# Changing a nanobody against a four helix bundle protein

The target is a four helix bundle protein from Mangrovibacterium.

Target sequence: MTTPDQINFRNEMKIRLRTFVLDLLKMTEQIPYSQESKTLKAQLIRSGSSVYANYRAACRARSRNEFFAKLSIVVEEADETEMWLDLLILSEISNNDQTKRLHNESLEILKIMATARKNSN

Starting nanobody, numbered sequentially along the chain: EVQLVESGGGLVQPGGSLRLSCAASGSYSGINTMAWYRQAPGKGRELVAGITSVGNAFYADSVKGRFTISRDNAKNTLYLQMNSLRPEDTAVYYCAFLEVIVPVPTYYYYWGQGTLVTVSS

This is the structural model for those sequences.
Amino acid sequence: MTTPDQINFRNEMKIRLRTFVLDLLKMTEQIPYSQESKTLKAQLIRSGSSVYANYRAACRARSRNEFFAKLSIVVEEADETEMWLDLLILSEISNNDQTKRLHNESLEILKIMATARKNSN
Amino acid sequence: EVQLVESGGGLVQPGGSLRLSCAASGSYSGINTMAWYRQAPGKGRELVAGITSVGNAFYADSVKGRFTISRDNAKNTLYLQMNSLRPEDTAVYYCAFLEVIVPVPTYYYYWGQGTLVTVSS
């Protein structure tokens, strides 16, 4: 119901997001160095880490309005993370199964967080 | 609606192994994640491991490195390989199916009946 399922959802999502960030680090470690790949890797890691950090902050919110505001940041960072993964694939800098799975994950995260934000409004 | 049936629980000695299975049936339309949760006597239900429809797995810290979650989408079956079992792993293990419906802002958890795992000498 609302309370137990909300607790399960938030705890599950924190673990899922932490794993996502760790997997981004592992995937980007395997990308050969170039000036272009250096830039894309740095931006991707920054935005992906921010999704996790800001989601944790949202879970500590003391009001519905604060939760909505924090989740809005999560949605923005998730959208940016999806974009950097899309660019890695389209540019062929990293276009393997691992990168594609992480891109699909970023799309799912974005959709889930947008849904959670709408529910908090 | 999704129905879940777990199997594979039992009694095992410390250090032993078990493999849990969860057969899923029914219909769903949204983003989905399958997971194993567990509940020890007198404690709350906690996430053990989860896996997305594209195979991205995530684990609770207490089981990382010892348990492996996997999913056969063709058979709609979830697995948990549990190695190096410890007495503190004793619990009822539940299969969970999380459906997030987009763009309609809602989610549903579906739960199995549970399967008992006992780790003792």

All structures and outcomes here are computed predictions, and none has been measured in the laboratory.

## Design 1

The nanobody takes aspartate in place of Asn56 and phenylalanine in place of Tyr109. Asn56 hydrogen-bonds to the backbone of target Arg101. Tyr109 rests against target Asp5, Asn8 and Phe9, and hydrogen-bonds to Glu12 and the Phe9 backbone.

Predicted binding is far weaker, with no reliable bound structure. Losing the tyrosine hydroxyl or adding a negative charge could each be responsible. The starting sequence remains the working design.

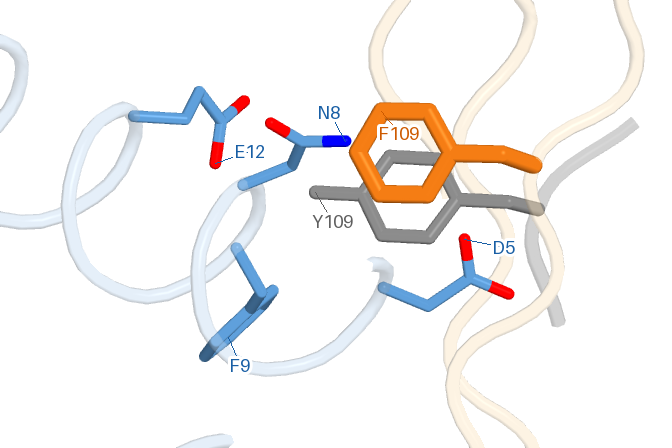
Phenylalanine (orange) in place of Tyr109 (gray), with target Asp5, Asn8, Phe9 and Glu12 in blue. Only one of the repeated predictions is pictured each time, with dashes for its possible hydrogen bonds; the text counts only contacts that most of the models share.

## Design 2

Alanine goes in place of Phe58, a residue of the nanobody's CDR2 loop that lies across target Glu12, Ile15, Arg16 and Thr19. The change is computed to be highly unfavorable, and the nanobody's placement becomes uncertain. A methyl group probably cannot cover the stretch of helix that the ring covers.

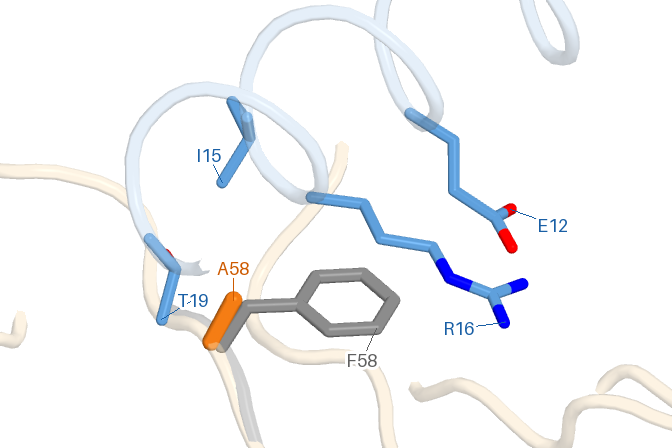
Alanine in place of Phe58, overlaid on the working design beside target Glu12, Ile15, Arg16 and Thr19.

## Design 3

Next comes threonine in place of Phe58, facing the same target patch around Ile15. Predicted affinity is much lower, and no dependable complex emerges. Threonine is short and partly polar, so it likely leaves nonpolar surface exposed.

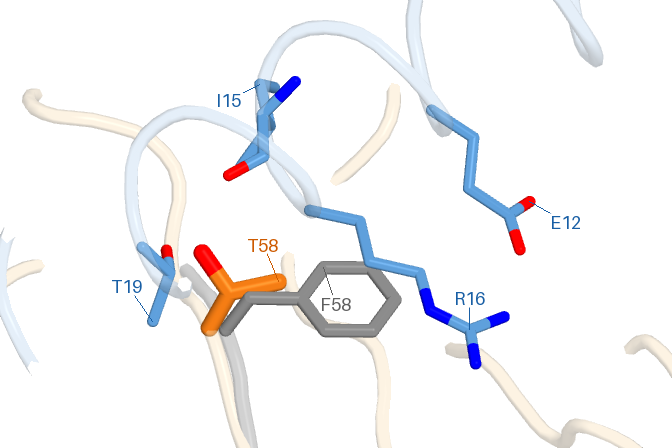
Threonine in place of Phe58, overlaid near target Glu12, Ile15, Arg16 and Thr19.

## Design 4

This design has tyrosine in place of Ala57 and leucine in place of Tyr59. Both original residues only graze target Thr19, with Tyr59 also brushing Ile15 and Arg18. The pair is expected to hurt greatly. There is no trustworthy complex to inspect, and such faint original contacts do not explain the loss.

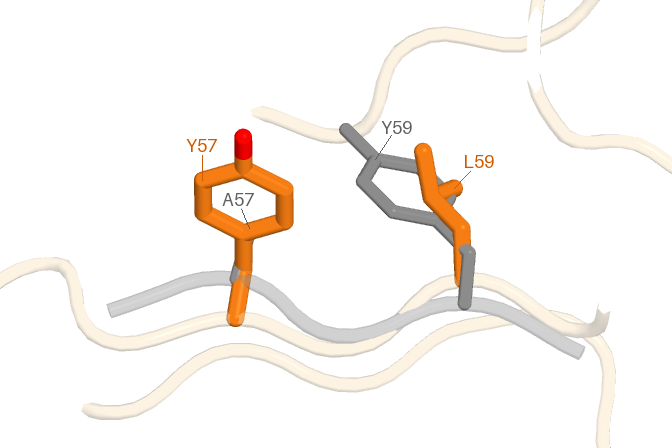
Tyrosine in place of Ala57 and leucine in place of Tyr59, overlaid on the working design.

## Design 5

Proline stands in place of Phe58, whose ring spans the target helix from Glu12 to Thr19. Predicted binding is much weaker, leaving the new contacts unresolved. Proline removes the aromatic surface and may also strain the nanobody's backbone.

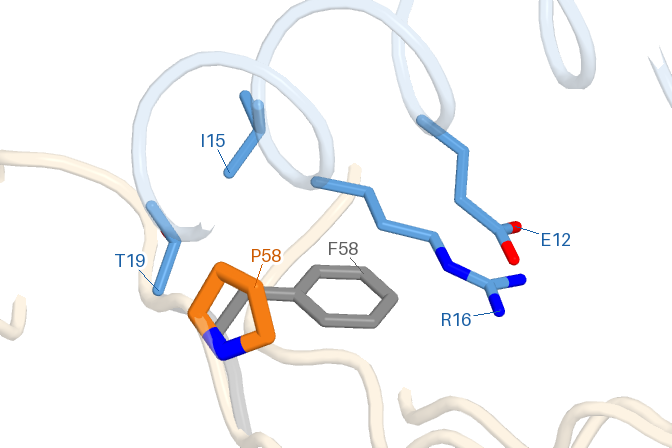
Proline in place of Phe58, superimposed beside target Glu12, Ile15, Arg16 and Thr19.

## Design 6

The changes are leucine in place of Asn56, which bonds to the backbone of target Arg101, and tyrosine in place of Phe58, which covers the target's Ile15 patch. Together they are computed to be strongly unfavorable, with no convincing bound arrangement. Leucine's side chain cannot hydrogen-bond, and tyrosine's hydroxyl may fit poorly, but their effects cannot be separated.

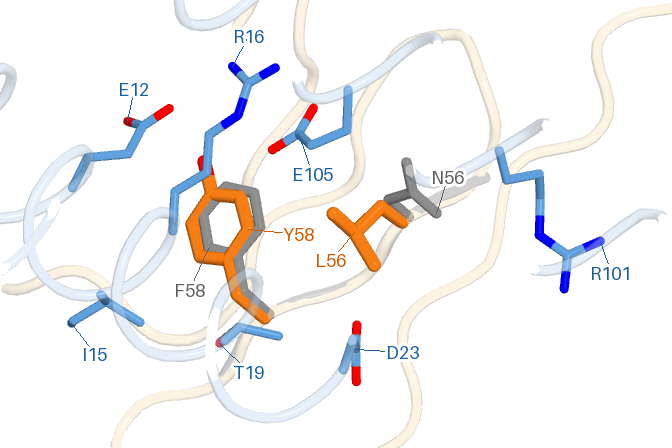
Leucine in place of Asn56 and tyrosine in place of Phe58, overlaid near target Ile15, Arg16, Thr19 and Arg101.

## Design 7

In CDR3, phenylalanine goes in place of Leu98, which touches target Phe9. Predicted affinity is essentially unchanged, so the working design keeps leucine.

The new ring also meets Phe9, suggesting that either hydrophobic side chain serves. Nanobody Pro105 gains contact with target Thr115, and nanobody Tyr107 with target Ala116, but these additions bring no clear benefit.

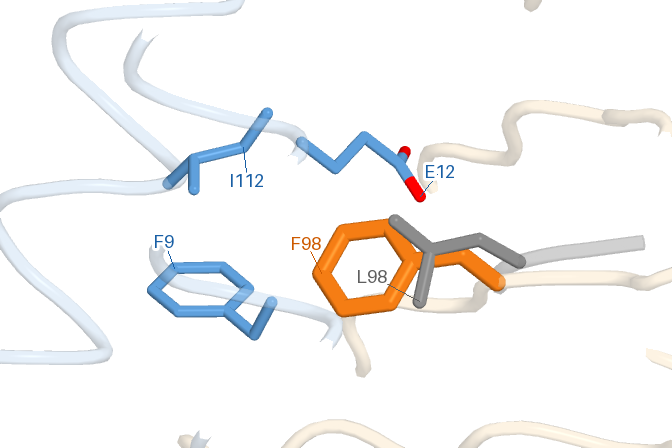
Phenylalanine in place of Leu98, with target Phe9, Glu12 and Ile112.

## Design 8

Isoleucine is tried in place of Tyr59, which only skims target Ile15, Arg18 and Thr19. This is expected to hurt severely, and the binding geometry becomes uncertain. Direct contacts do not account for it. The tyrosine may support the nanobody's own structure beside Phe58, which would also fit Design 4.

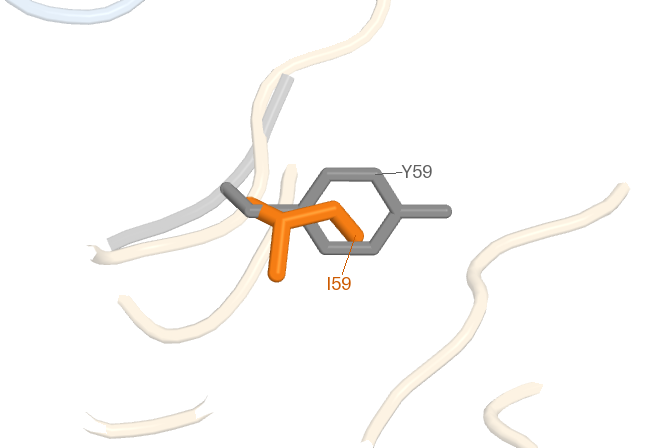
Isoleucine in place of Tyr59, superimposed on the working design.

## Design 9

The nanobody receives phenylalanine in place of Thr52 and valine in place of Ile101. Thr52 lightly contacts target Arg16, Glu105 and Glu108, while Ile101 just reaches target Thr115. Predicted affinity is far lower, without a reliable complex. A bulky ring among charged residues is a plausible cause, though the valine may contribute.

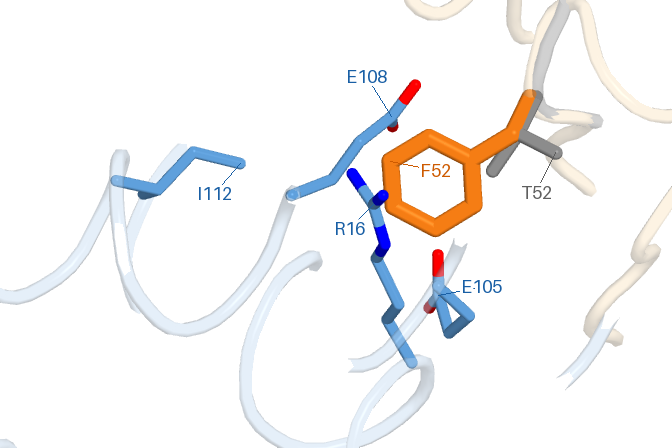
Phenylalanine in place of Thr52, overlaid near target Arg16, Glu105, Glu108 and Ile112.

## Design 10

Glycine goes in place of Val54, a CDR2 residue resting against target Asn104. Predicted binding is stronger, and this becomes the working design.

Gly54 gives up that contact and only grazes target Arg101, while nanobody Thr52 now settles against target Arg16. Removing a branched side chain may let the loop sit more comfortably on the helices.

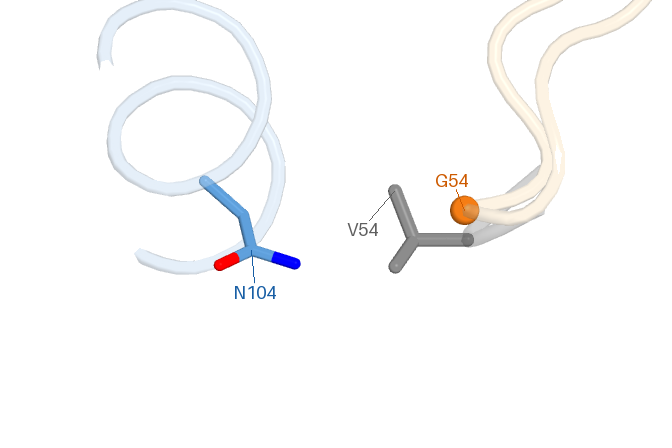
Glycine in place of Val54, with target Asn104.

## Design 11

With Gly54 carried forward, asparagine goes in place of Phe58, which still covers target Glu12, Ile15, Arg16 and Thr19. The change is computed to be very unfavorable and yields no dependable placement. A small polar amide is probably a poor substitute for a broad nonpolar face.

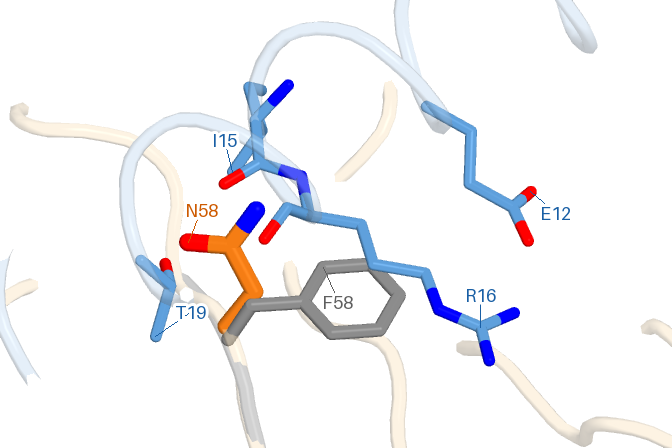
Asparagine in place of Phe58, overlaid beside target Glu12, Ile15, Arg16 and Thr19.

## Design 12

This design combines isoleucine in place of Ala35, which scarcely reaches target Glu12, with aspartate in place of Phe58, the ring over target Glu12 and Ile15. Predicted binding is far weaker, and the new contacts are uncertain. Aspartate could repel Glu12, and isoleucine could crowd it, but neither is tested alone.

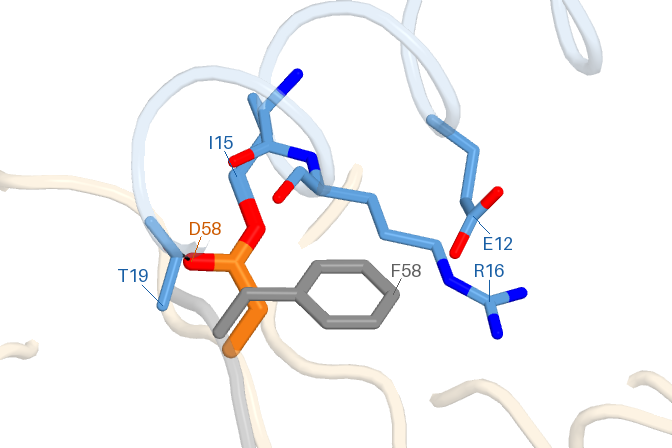
Aspartate in place of Phe58, with target Glu12, Ile15, Arg16 and Thr19.

## Design 13

CDR3 takes glycine in place of Pro105 and phenylalanine in place of Tyr107. Pro105 leans on target Asn119 and makes a backbone hydrogen bond to it, while Tyr107 touches target Phe9. The pair is expected to help, and both changes join the working design.

Gly105 keeps the hydrogen bond, and Phe107 contacts target Met1, Thr115 and Ala116 as well as Phe9. A ring without a hydroxyl may suit this largely nonpolar patch, and a more flexible loop may help it settle there. Neither change can be credited separately.

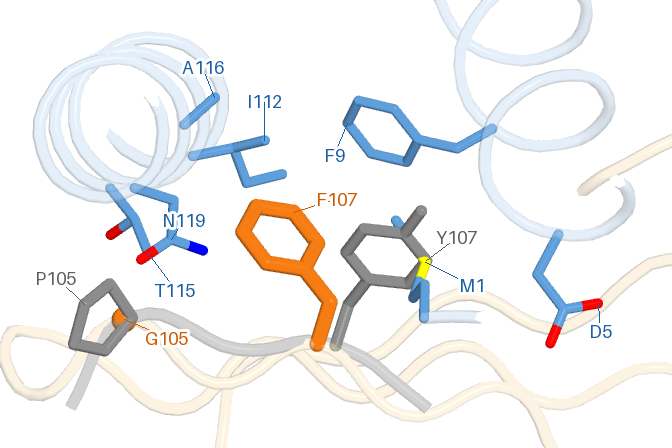
Glycine in place of Pro105 and phenylalanine in place of Tyr107, with target Met1, Phe9, Thr115, Ala116 and Asn119.

## Design 14

Valine goes in place of Tyr109, which now lies against target Met1, Asp5, Asn8 and Phe9 and hydrogen-bonds to Glu12. Predicted affinity is lower, so tyrosine stays.

Val109 reaches only Asp5, and nanobody Val100 loses its contact with target Ile112. Valine seems too short to fill the space, and it has no hydroxyl to offer Glu12.

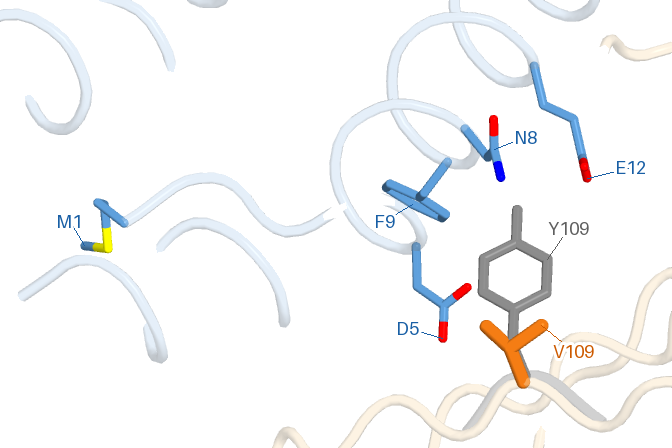
Valine in place of Tyr109, with target Met1, Asp5, Asn8, Phe9 and Glu12.

## Design 15

Here the nanobody has leucine in place of Phe58 and arginine in place of Tyr109. The original rings cover target Ile15 and Phe9, respectively, and both meet target Glu12. The combination is expected to hurt greatly, and no credible complex results. Losing aromatic surface at both sites is a likely reason, although each one's share is unknown.

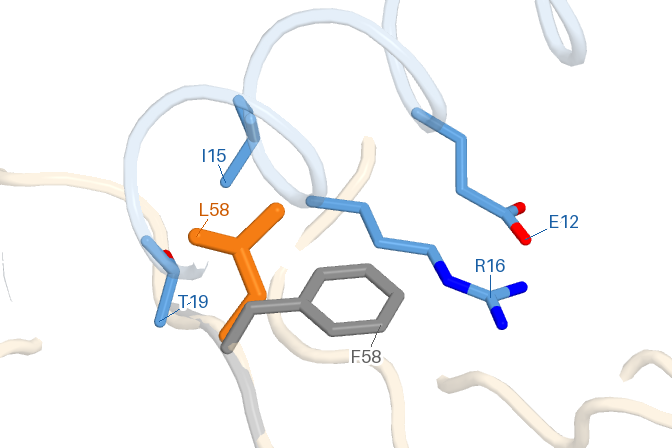
Leucine in place of Phe58, superimposed near target Glu12, Ile15, Arg16 and Thr19.

## Design 16

Asparagine goes in place of Ile31, and arginine in place of Phe107. Ile31, in CDR1, touches target Glu108, Lys111 and Ile112, while Phe107 sits among target Met1, Phe9, Thr115 and Ala116. Predicted binding is much weaker.

Asn31 hydrogen-bonds to Glu108, Arg107 retains only Phe9, and nanobody Asn56 gains contact with target Glu105. The new interactions apparently cannot repay the nonpolar packing lost across the two positions.

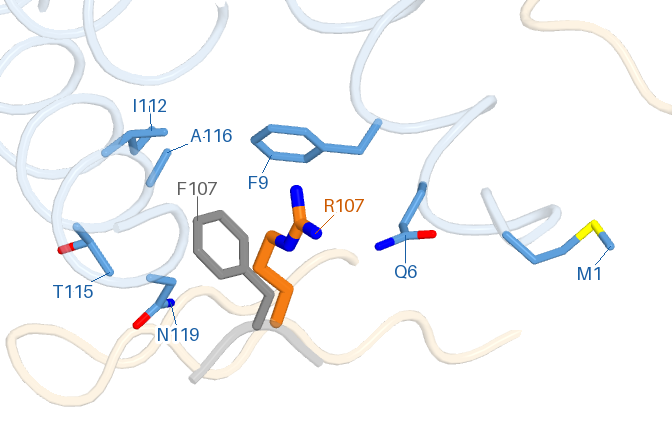
Arginine in place of Phe107, with target Met1, Phe9, Ile112, Thr115 and Ala116.

## Design 17

Arginine is tried in place of Val102, a CDR3 residue lying against target Lys111. The change is computed to be highly unfavorable, leaving no reliable bound structure. A long, positively charged side chain beside lysine may cause repulsion or crowding.

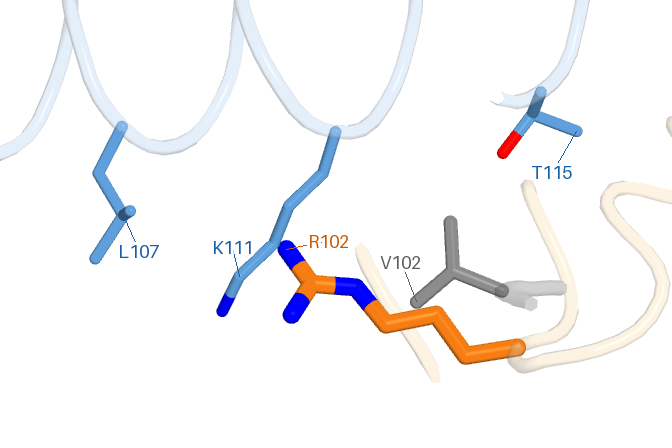
Arginine in place of Val102, overlaid near target Leu107, Lys111 and Thr115.

## What this target wants from a binder

The best overall is Design 13, with glycine in place of Val54, glycine in place of Pro105 and phenylalanine in place of Tyr107. Its predicted binding is far stronger than the starting nanobody's, and its interface is modelled with confidence.

Final sequence: EVQLVESGGGLVQPGGSLRLSCAASGSYSGINTMAWYRQAPGKGRELVAGITSGGNAFYADSVKGRFTISRDNAKNTLYLQMNSLRPEDTAVYYCAFLEVIVPVGTFYYYWGQGTLVTVSS

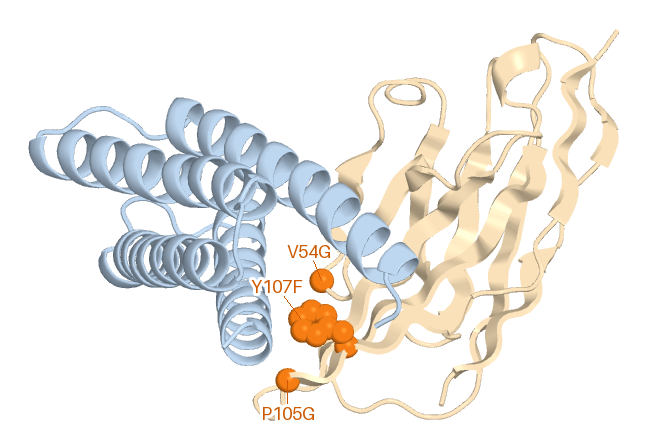
The final complex, with the target pale blue, the nanobody pale orange and the changed side chains as orange spheres.

The predictions favor aromatic rings against the target's helices: Phe58 over target Ile15 and Arg16, Phe107 among target Met1, Phe9 and Ala116, and Tyr109 beside target Phe9 with a hydrogen bond to Glu12. Nonpolar Ile31, Val100 and Val102 cover the region around target Lys111 and Ile112, while nanobody position 98 accepts leucine or phenylalanine. Glycine is favored at position 54, and at 105 when paired with Phe107.

The nanobody's polar contacts surround this packing: Thr33 to target Arg16, Tyr37 to Asn8 and Glu12, Asn56 to Arg101, Asp61 to Arg18, Gly105 to Asn119, and Trp111 to Asp5. Their individual importance is untested.

The predictions argue against small or polar residues at nanobody position 58, valine at 109, arginine at 102, and making 31 and 107 polar together. They also favor keeping Tyr59, since even a residue that hardly meets the target can be costly to replace.